Student: The target is Photosystem II extrinsic protein V from Synechocystis sp.: VELTESTRTIPLDEAGGTTTLTARQFTNGQKIFVDTCTQCHLQGKTKTNNNVSLGLADLAGAEPRRDNVLALVEFLKNPKSYDGEDDYSELHPNISRPDIYPEMRNYTEDDIFDVAGYTLIAPKLDERWGGTIYF
The starting design is a 77-residue minibinder: QTLRELLSGMSAMEVLDALEKFAKKNGNKELLEFVEDLKENFDKAFSPDVQFYEDVSLFLEIAEDFGIEDDFRKYLQ

The two are predicted to dock like this:
């Protein structure tokens, strides 16, 4: 699969906006994902919760939807449960609680933007991205 | 003769080495820092666990992002 302007173009928001990660943003997002996210999310799965993956369908099913960059950025700042009803700031890594999540303490909002973008690009590159750990 | 054709004959590390030398020769500090970081993280960046795209396509996008396509192509020739 080729990494092109088209593959790096993804939804920005719920209003139909798009954004295109530069090669530098994409590379930074991939590095952050490998360094920090793959503990739980290798290949877009979720080891700690088999019911919610990083697959596009699972992201789209969240309340509010997470299949856009700004929603993923907001999640990594202020995570909520999948139905949007409960605060998850003490249950999921985020940049607002470096006291609980030291692995997140050095990431800027630009870094969070880049990994959010990478997360939406990755399923375009790998058809097996996401889904549940089977059993 | 195209940049794609020249890069297709090179391994990912060979391209990164060439980019590093090109960046040093041209005083391009941004490119040099980027390439040095990518080399330091080579196994993570080019691991089959996380990389499902062609190396050449990434390098072409890097060249476009830094605005160096024509100059780097000439450097490799």
């Amino acid at each position: 699969v080729e990494l092109t302007e088209s593959t790096r173009t993804i939804p920005l928001d719920e209003a139909g906006g798009t954004t295109t990660l530069t090669a530098r943003q994409f590379t930074n997002g991939q590095k952050i994902f490998v360094d920090t996210c793959t503990q739980c999310h290798l290949q877009g799965k979720t080891k700690t919760n088999n019911n919610v993956s990083l697959g596009l369908a699972d992201l789209a099913g969240a309340e509010p939807r997470r299949d856009n960059v700004l929603a993923l950025v907001e999640f990594l700042k202020n995570p909520k449960s999948y139905d949007g009803e409960d605060d998850y700031s003490e249950l999921h890594p985020n940049i607002s609680r470096p006291d609980i999540y030291p692995e997140m303490r050095n990431y800027t909002e630009d870094d969070i933007f880049d990994v959010a973008g990478y997360t939406l690009i990755a399923p375009k590159l790998d058809e097996r991205w996401g889904g549940t750990i089977y059993f | 003769q195209t940049l794609r054709e020249l890069l297709s004959g090179m391994s990912a590390m060979e391209v990164l080495d060439a980019l590093e030398k090109f960046a040093k020769k041209n005083g391009n500090k941004e490119l040099l820092e980027f390439v040095e970081d990518l080399k330091e993280n080579f196994d993570k960046a080019f691991s089959p666990d996380v990389q499902f795209y062609e190396d050449v396509s990434l390098f072409l996008e890097i060249a476009e992002d830094f605005g160096i396509e024509d100059d780097f192509r000439k450097y490799l020739q």
Where do they meet?

Tutor: Every structure here is computed, and every outcome is inferred from those models, with nothing measured. The site centres on a target helix carrying A23, R24, F26, T27, Q30, K31, V34 and D35, together with the target's N-terminal residues and its L125 and D126.

The binder's helix 3 supplies F34, D37 and K44, and the following loop adds V50, F52 and Y53. Its helix 4 reaches from target L3 to target R8 and R24.

Student: Trial 1 combines V50->S, F52->M and S57->Y. How does it fare?

Tutor: It underperforms the start in silico by a wide margin. Originally, binder V50 rests on target V34, F52 meets target D126, and S57 hydrogen-bonds to the backbone of target L3. The variant cannot be placed reliably, and no single mutation can take the blame. The start remains the best design so far.

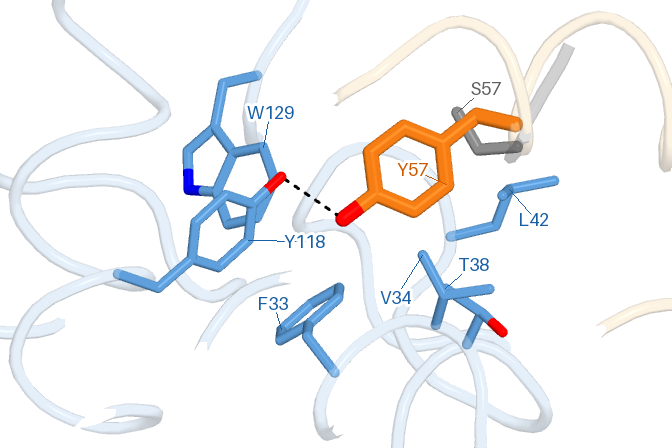
S57->Y near target V34, Y118 and W129, with the old binder overlaid on the new pose, the old side chain gray, the new one orange and target residues blue. Only one of the repeated predictions is pictured each time, with dashes for its possible hydrogen bonds; the text follows the consensus of the predictions, so the two can differ.

Student: What about D37->M, on helix 3, in trial 2?

Tutor: It also underperforms heavily. Binder D37 forms a salt bridge with target K31. Methionine still touches that lysine but cannot pair with its charge, and the binder adopts a different pose. The salt bridge may help set the orientation.

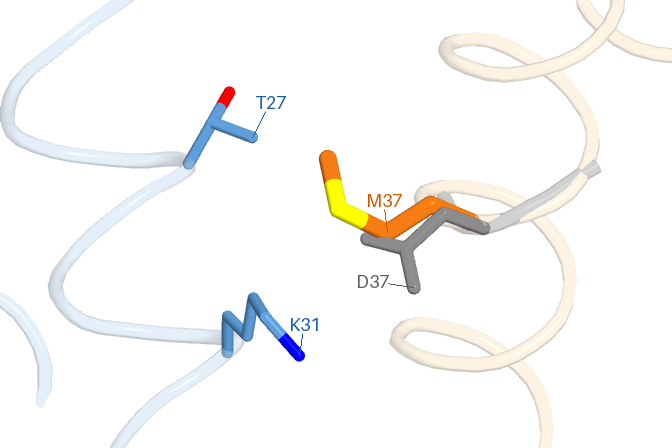
D37->M with target T27 and K31, the old binder overlaid on the new pose.

Student: Trial 3 makes Q51->M in the loop. What happens?

Tutor: It comes out about level with the start, so Q51 stays. Neither side chain holds a steady contact with the target, and the contacts gained and lost elsewhere seem to balance.

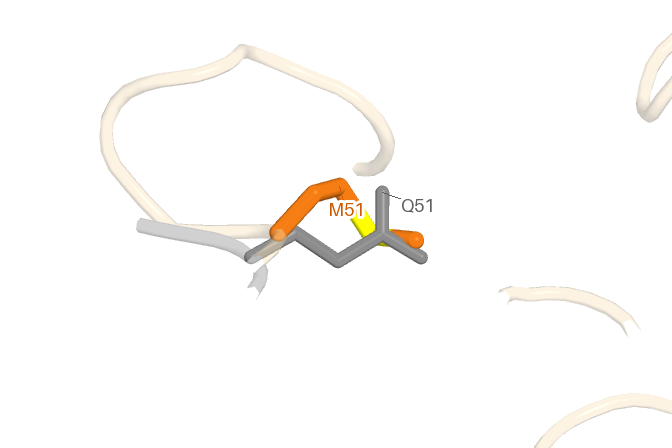
Q51->M, with no target residue close enough to show.

Student: And L58->Y, on helix 4, in trial 4?

Tutor: That underperforms in silico. Leucine touches target L3, while tyrosine also reaches target R8 and A23. However, the pose shifts, breaking the salt bridges from binder R4 to target E2 and from binder D37 to target K31. Accommodating the larger ring apparently costs more than it returns.

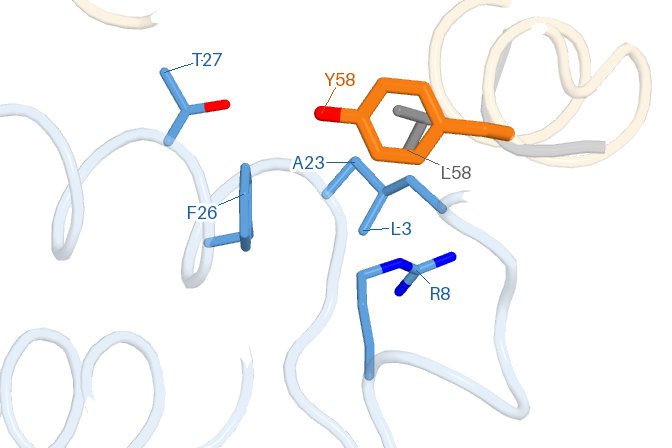
L58->Y with target L3, R8 and A23, the old binder overlaid on the new pose.

Student: What does F66->D do in trial 5?

Tutor: The design underperforms severely. Binder F66, on helix 4, lies against target R24, and with aspartate no dependable pose emerges. An acid might seem a natural partner for arginine, but this spot probably needs the broad surface that a ring offers.

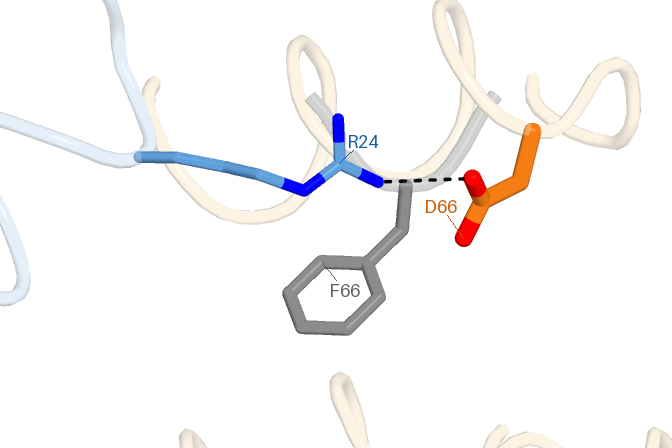
F66->D with target R24, the old binder overlaid on the new pose.

Student: Trial 6 changes its neighbour, D65->N. What is the result?

Tutor: It falls far below the start in silico. Binder D65 touches target A23 and holds target R24 through hydrogen bonds and a salt bridge. Asparagine leaves the binder's placement uncertain. Since it has nearly the same shape, the missing charge is the likely cause.

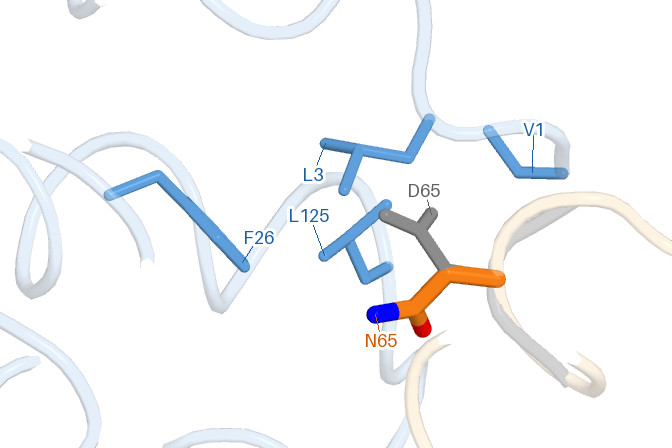
D65->N with target V1, L3, F26 and L125, the old binder overlaid on the new pose.

Student: How do V50->T, Y53->D and F66->Y do together in trial 7?

Tutor: They underperform badly, leaving the start as the best design so far. Binder Y53 normally nestles among target L3, F26 and L125 and hydrogen-bonds to target Q30, while V50 and F66 meet target V34 and R24. The variant has no trustworthy pose. An acid in that nonpolar patch is a plausible culprit, but this trial does not isolate it.

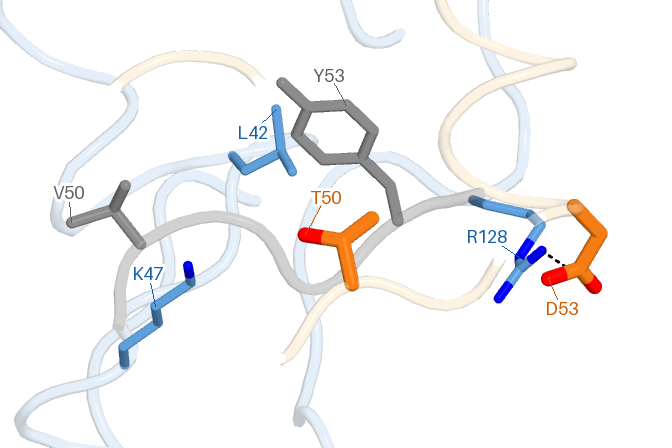
Y53->D and V50->T with target L42, K47 and R128, the old binder overlaid on the new pose.

Student: Trial 8 is A45->Y, on helix 3. How does it compare?

Tutor: It outperforms the start in silico and becomes the best design so far. Alanine offers only a backbone hydrogen bond to target Q30, whereas tyrosine lies against target T27 and K31. The ring probably covers helix surface that a methyl group cannot reach, and lysine's long hydrocarbon stem suits an aromatic partner.

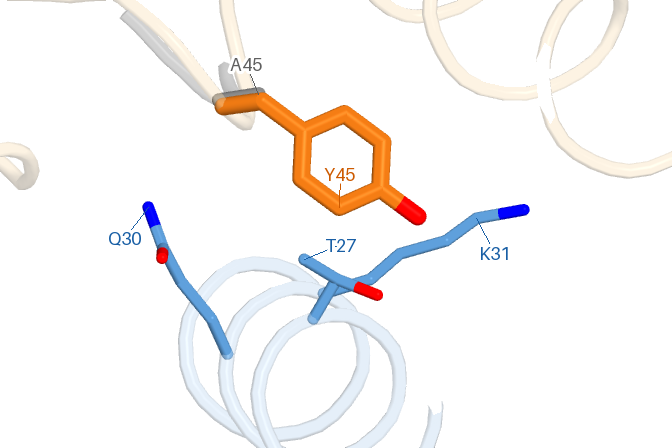
A45->Y with target T27, Q30 and K31.

Student: With Y45 carried forward, what does D55->E do in trial 9?

Tutor: It slightly outperforms that design and is kept. Neither acid at this helix 4 position makes lasting contact with the target. Binder D65 regains some packing against target R24, but the contacts give no direct explanation.

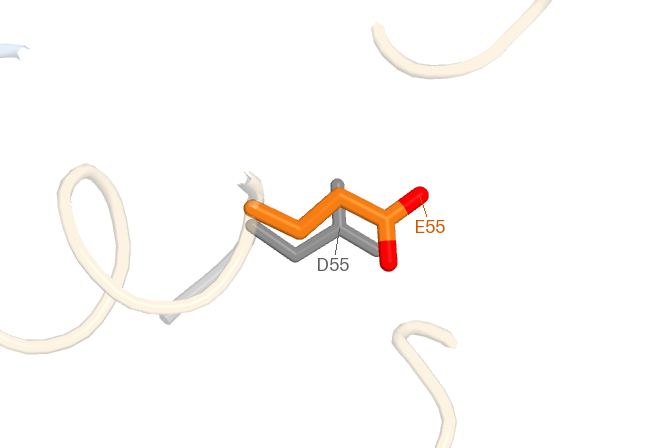
D55->E, with no target residue near enough to draw.

Student: Trial 10 makes Y53->E alone. What follows?

Tutor: It greatly underperforms the best design so far. Glutamate still touches target L3 and L125, but loses target F26 and the hydrogen bond to Q30, and now meets target E2. A negative charge between nonpolar side chains and another acid is probably unfavourable.

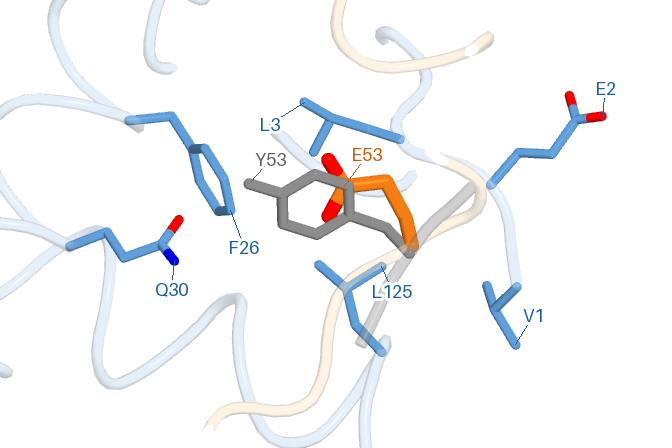
Y53->E with target E2, L3, F26, Q30 and L125.

Student: And F34->E in trial 11?

Tutor: This too underperforms by a large margin. Binder F34 rests on target R24 and T27, and the glutamate variant finds no convincing pose. Despite the nearby arginine, charge seems a poor substitute for nonpolar surface here.

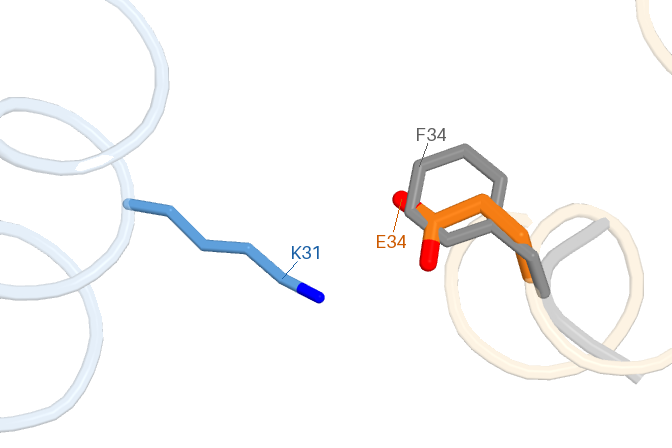
F34->E with target K31, the old binder overlaid on the new pose.

Student: Trial 12 brings F52->I, E54->D and E61->L. What is the outcome?

Tutor: Together they outperform the best design so far in silico, and all three carry forward. Binder F52 by now touches target L125, D126 and W129, and isoleucine trades W129 for A122. Binder D54 keeps the backbone hydrogen bond to target V1 and remains near the like charge of target E2.

On helix 4, L61 gives up glutamate's salt bridge to target R8 and instead lies against R8 and A23. A better nonpolar fit may explain the gain, but the credit cannot be divided among the mutations.

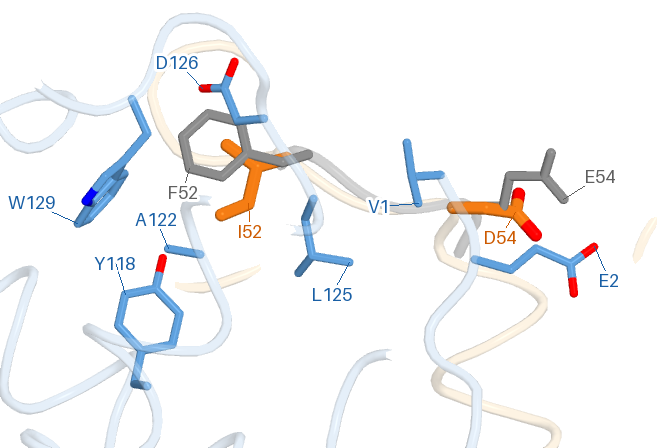
F52->I and E54->D with target V1, E2, A122, L125 and D126.

Student: Does G9->K, on helix 1, matter in trial 13?

Tutor: Performance is essentially unchanged, and G9 stays. Neither glycine nor lysine settles against the target, so the added charge has no evident partner there.

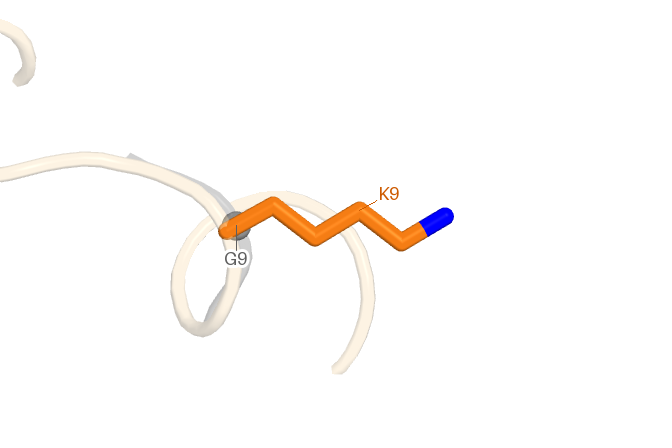
G9->K, with no target residue within drawing range.

Student: What about F34->L in trial 14?

Tutor: It roughly ties with the best design so far and is not adopted. The binder's phenylalanine now spans target A23, R24 and T27, whereas leucine keeps only R24. Compared with glutamate, this suggests that nonpolar character matters more than the ring itself.

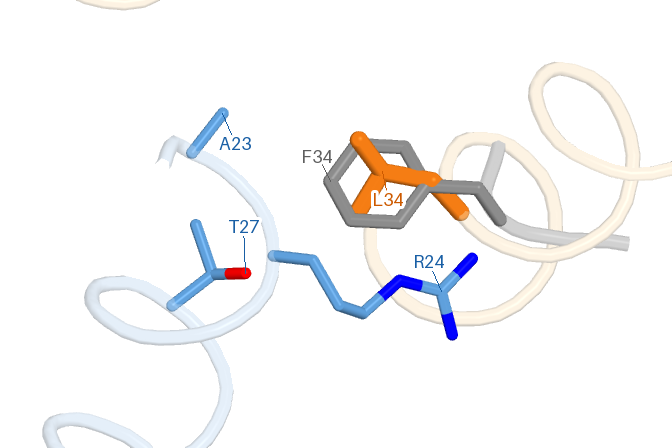
F34->L with target A23, R24 and T27.

Student: Trial 15 is L38->M, on helix 3. How does it do?

Tutor: About the same in silico, so L38 remains. Leucine sits against target T27, which methionine only grazes. Elsewhere, binder D65 recovers a salt bridge to target R24 but loses its hydrogen bond to target A23, perhaps an even exchange.

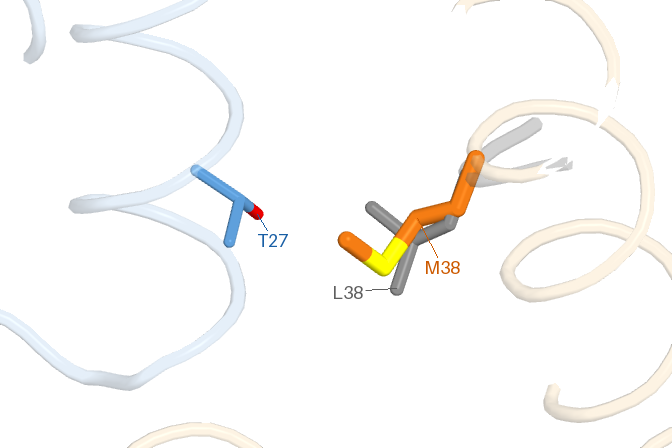
L38->M with target T27.

Student: And F34->Y in trial 16?

Tutor: It narrowly outperforms the best design so far and takes its place. Tyrosine retains the packing against target R24, and where phenylalanine simply touches target A23 and T27, it hydrogen-bonds to the A23 backbone and to T27. The hydroxyl plausibly adds polar anchoring without sacrificing the ring's surface.

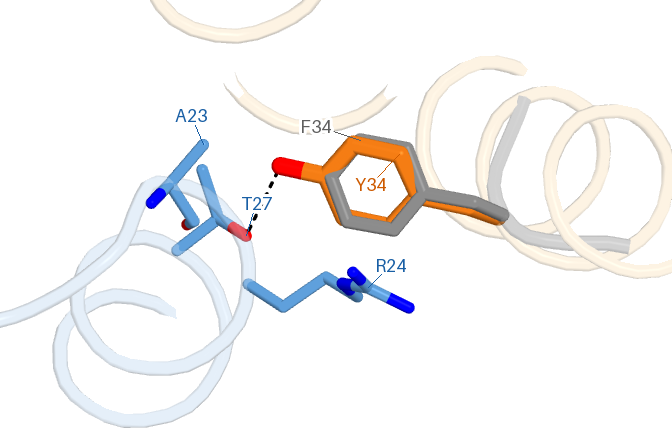
F34->Y with target A23, R24 and T27.

Student: What comes of Y45->D in trial 17?

Tutor: It underperforms sharply. Aspartate keeps the backbone hydrogen bond to target Q30 and still touches target K31, but loses target T27. Neighbouring binder K44 also loses contacts with target Q30, V34 and D35. As with alanine, a short side chain probably leaves this surface poorly covered.

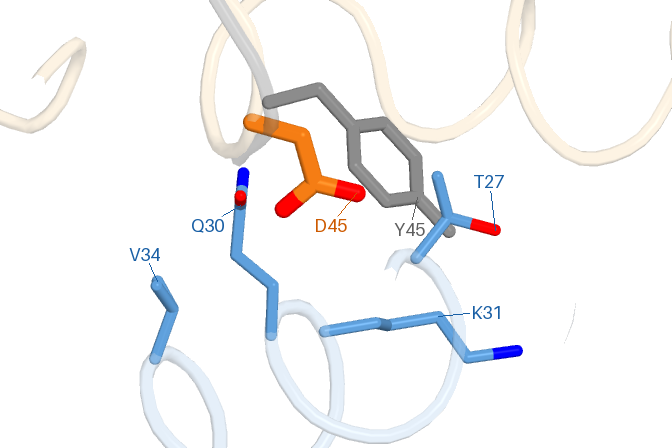
Y45->D with target T27, Q30, K31 and V34.

Student: Trial 18 puts V50->Y in the loop. Where does that land?

Tutor: About level with the best design so far, so V50 stays. Valine touches target V34, and tyrosine adds target T38 and L42 plus a backbone hydrogen bond to Q30. The contacts do not explain why the wider reach brings no gain.

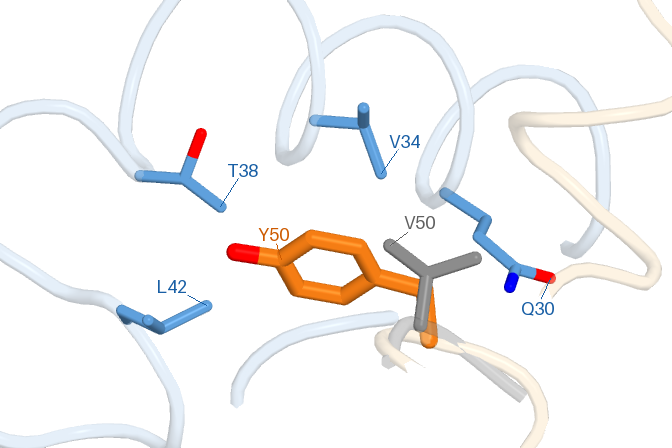
V50->Y with target Q30, V34, T38 and L42.

Student: How does Y53->S fare in trial 19?

Tutor: It performs comparably in silico and is not carried forward. Serine loses tyrosine's hydrogen bond to target Q30 and merely brushes target V1, L3, F26 and L125. Binder I52 picks up target F26 and Y118, which may compensate. Glutamate's poor showing here therefore probably reflects its charge more than the missing ring.

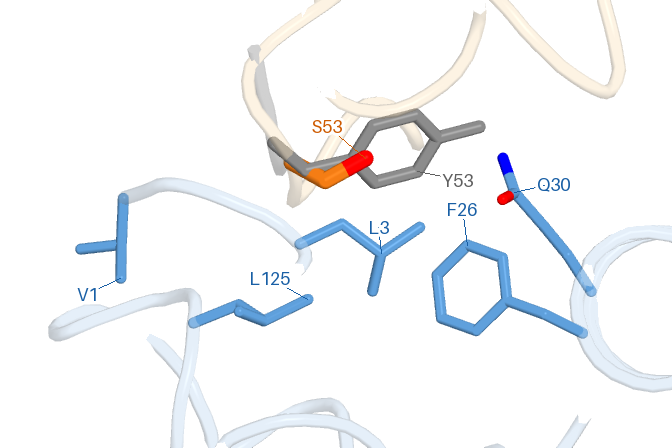
Y53->S with target V1, L3, F26, Q30 and L125.

Student: Which design is best overall?

Tutor: The one from trial 16, carrying F34->Y, A45->Y, F52->I, E54->D, D55->E and E61->L. It far outperforms the start in silico, and its interface is predicted with confidence.
Its sequence is: QTLRELLSGMSAMEVLDALEKFAKKNGNKELLEYVEDLKENFDKYFSPDVQIYDEVSLFLLIAEDFGIEDDFRKYLQ

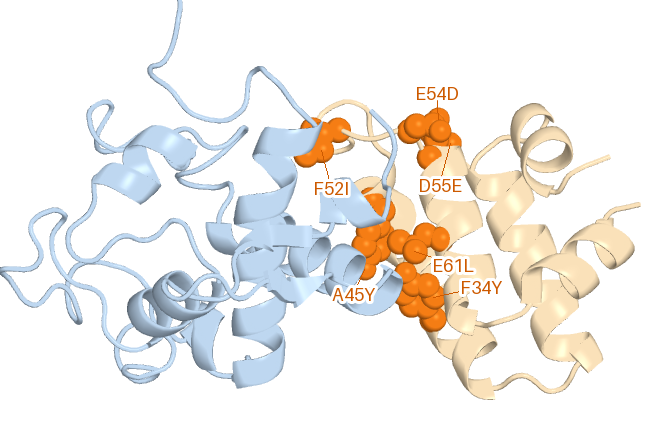
The final complex, with the target pale blue, the binder pale orange and side chains that differ from the start as orange spheres.

Student: So what does this target want from a binder?

Tutor: Along the target helix from A23 to K31, the predictions favour broad, uncharged side chains: tyrosine at binder position 45, phenylalanine at 66, and a ring or leucine at 34, where tyrosine has a slight edge. They also favour aspartate at binder 37, facing target K31, and at 65, beside target A23 and R24.

Near target L3, leucine is preferred to tyrosine at binder 58. Binder I52, D54 and L61 are favoured as a set. Binder position 53 accepts tyrosine or serine, and 50 accepts valine or tyrosine, while the mutations at 9, 51 and 55 change little.

The predictions argue against neutralising binder D37 or D65, and against acids at binder 34, 45, 53 or 66. Even beside a target arginine or lysine, they favour keeping a well-seated ring over swapping it for a negative charge.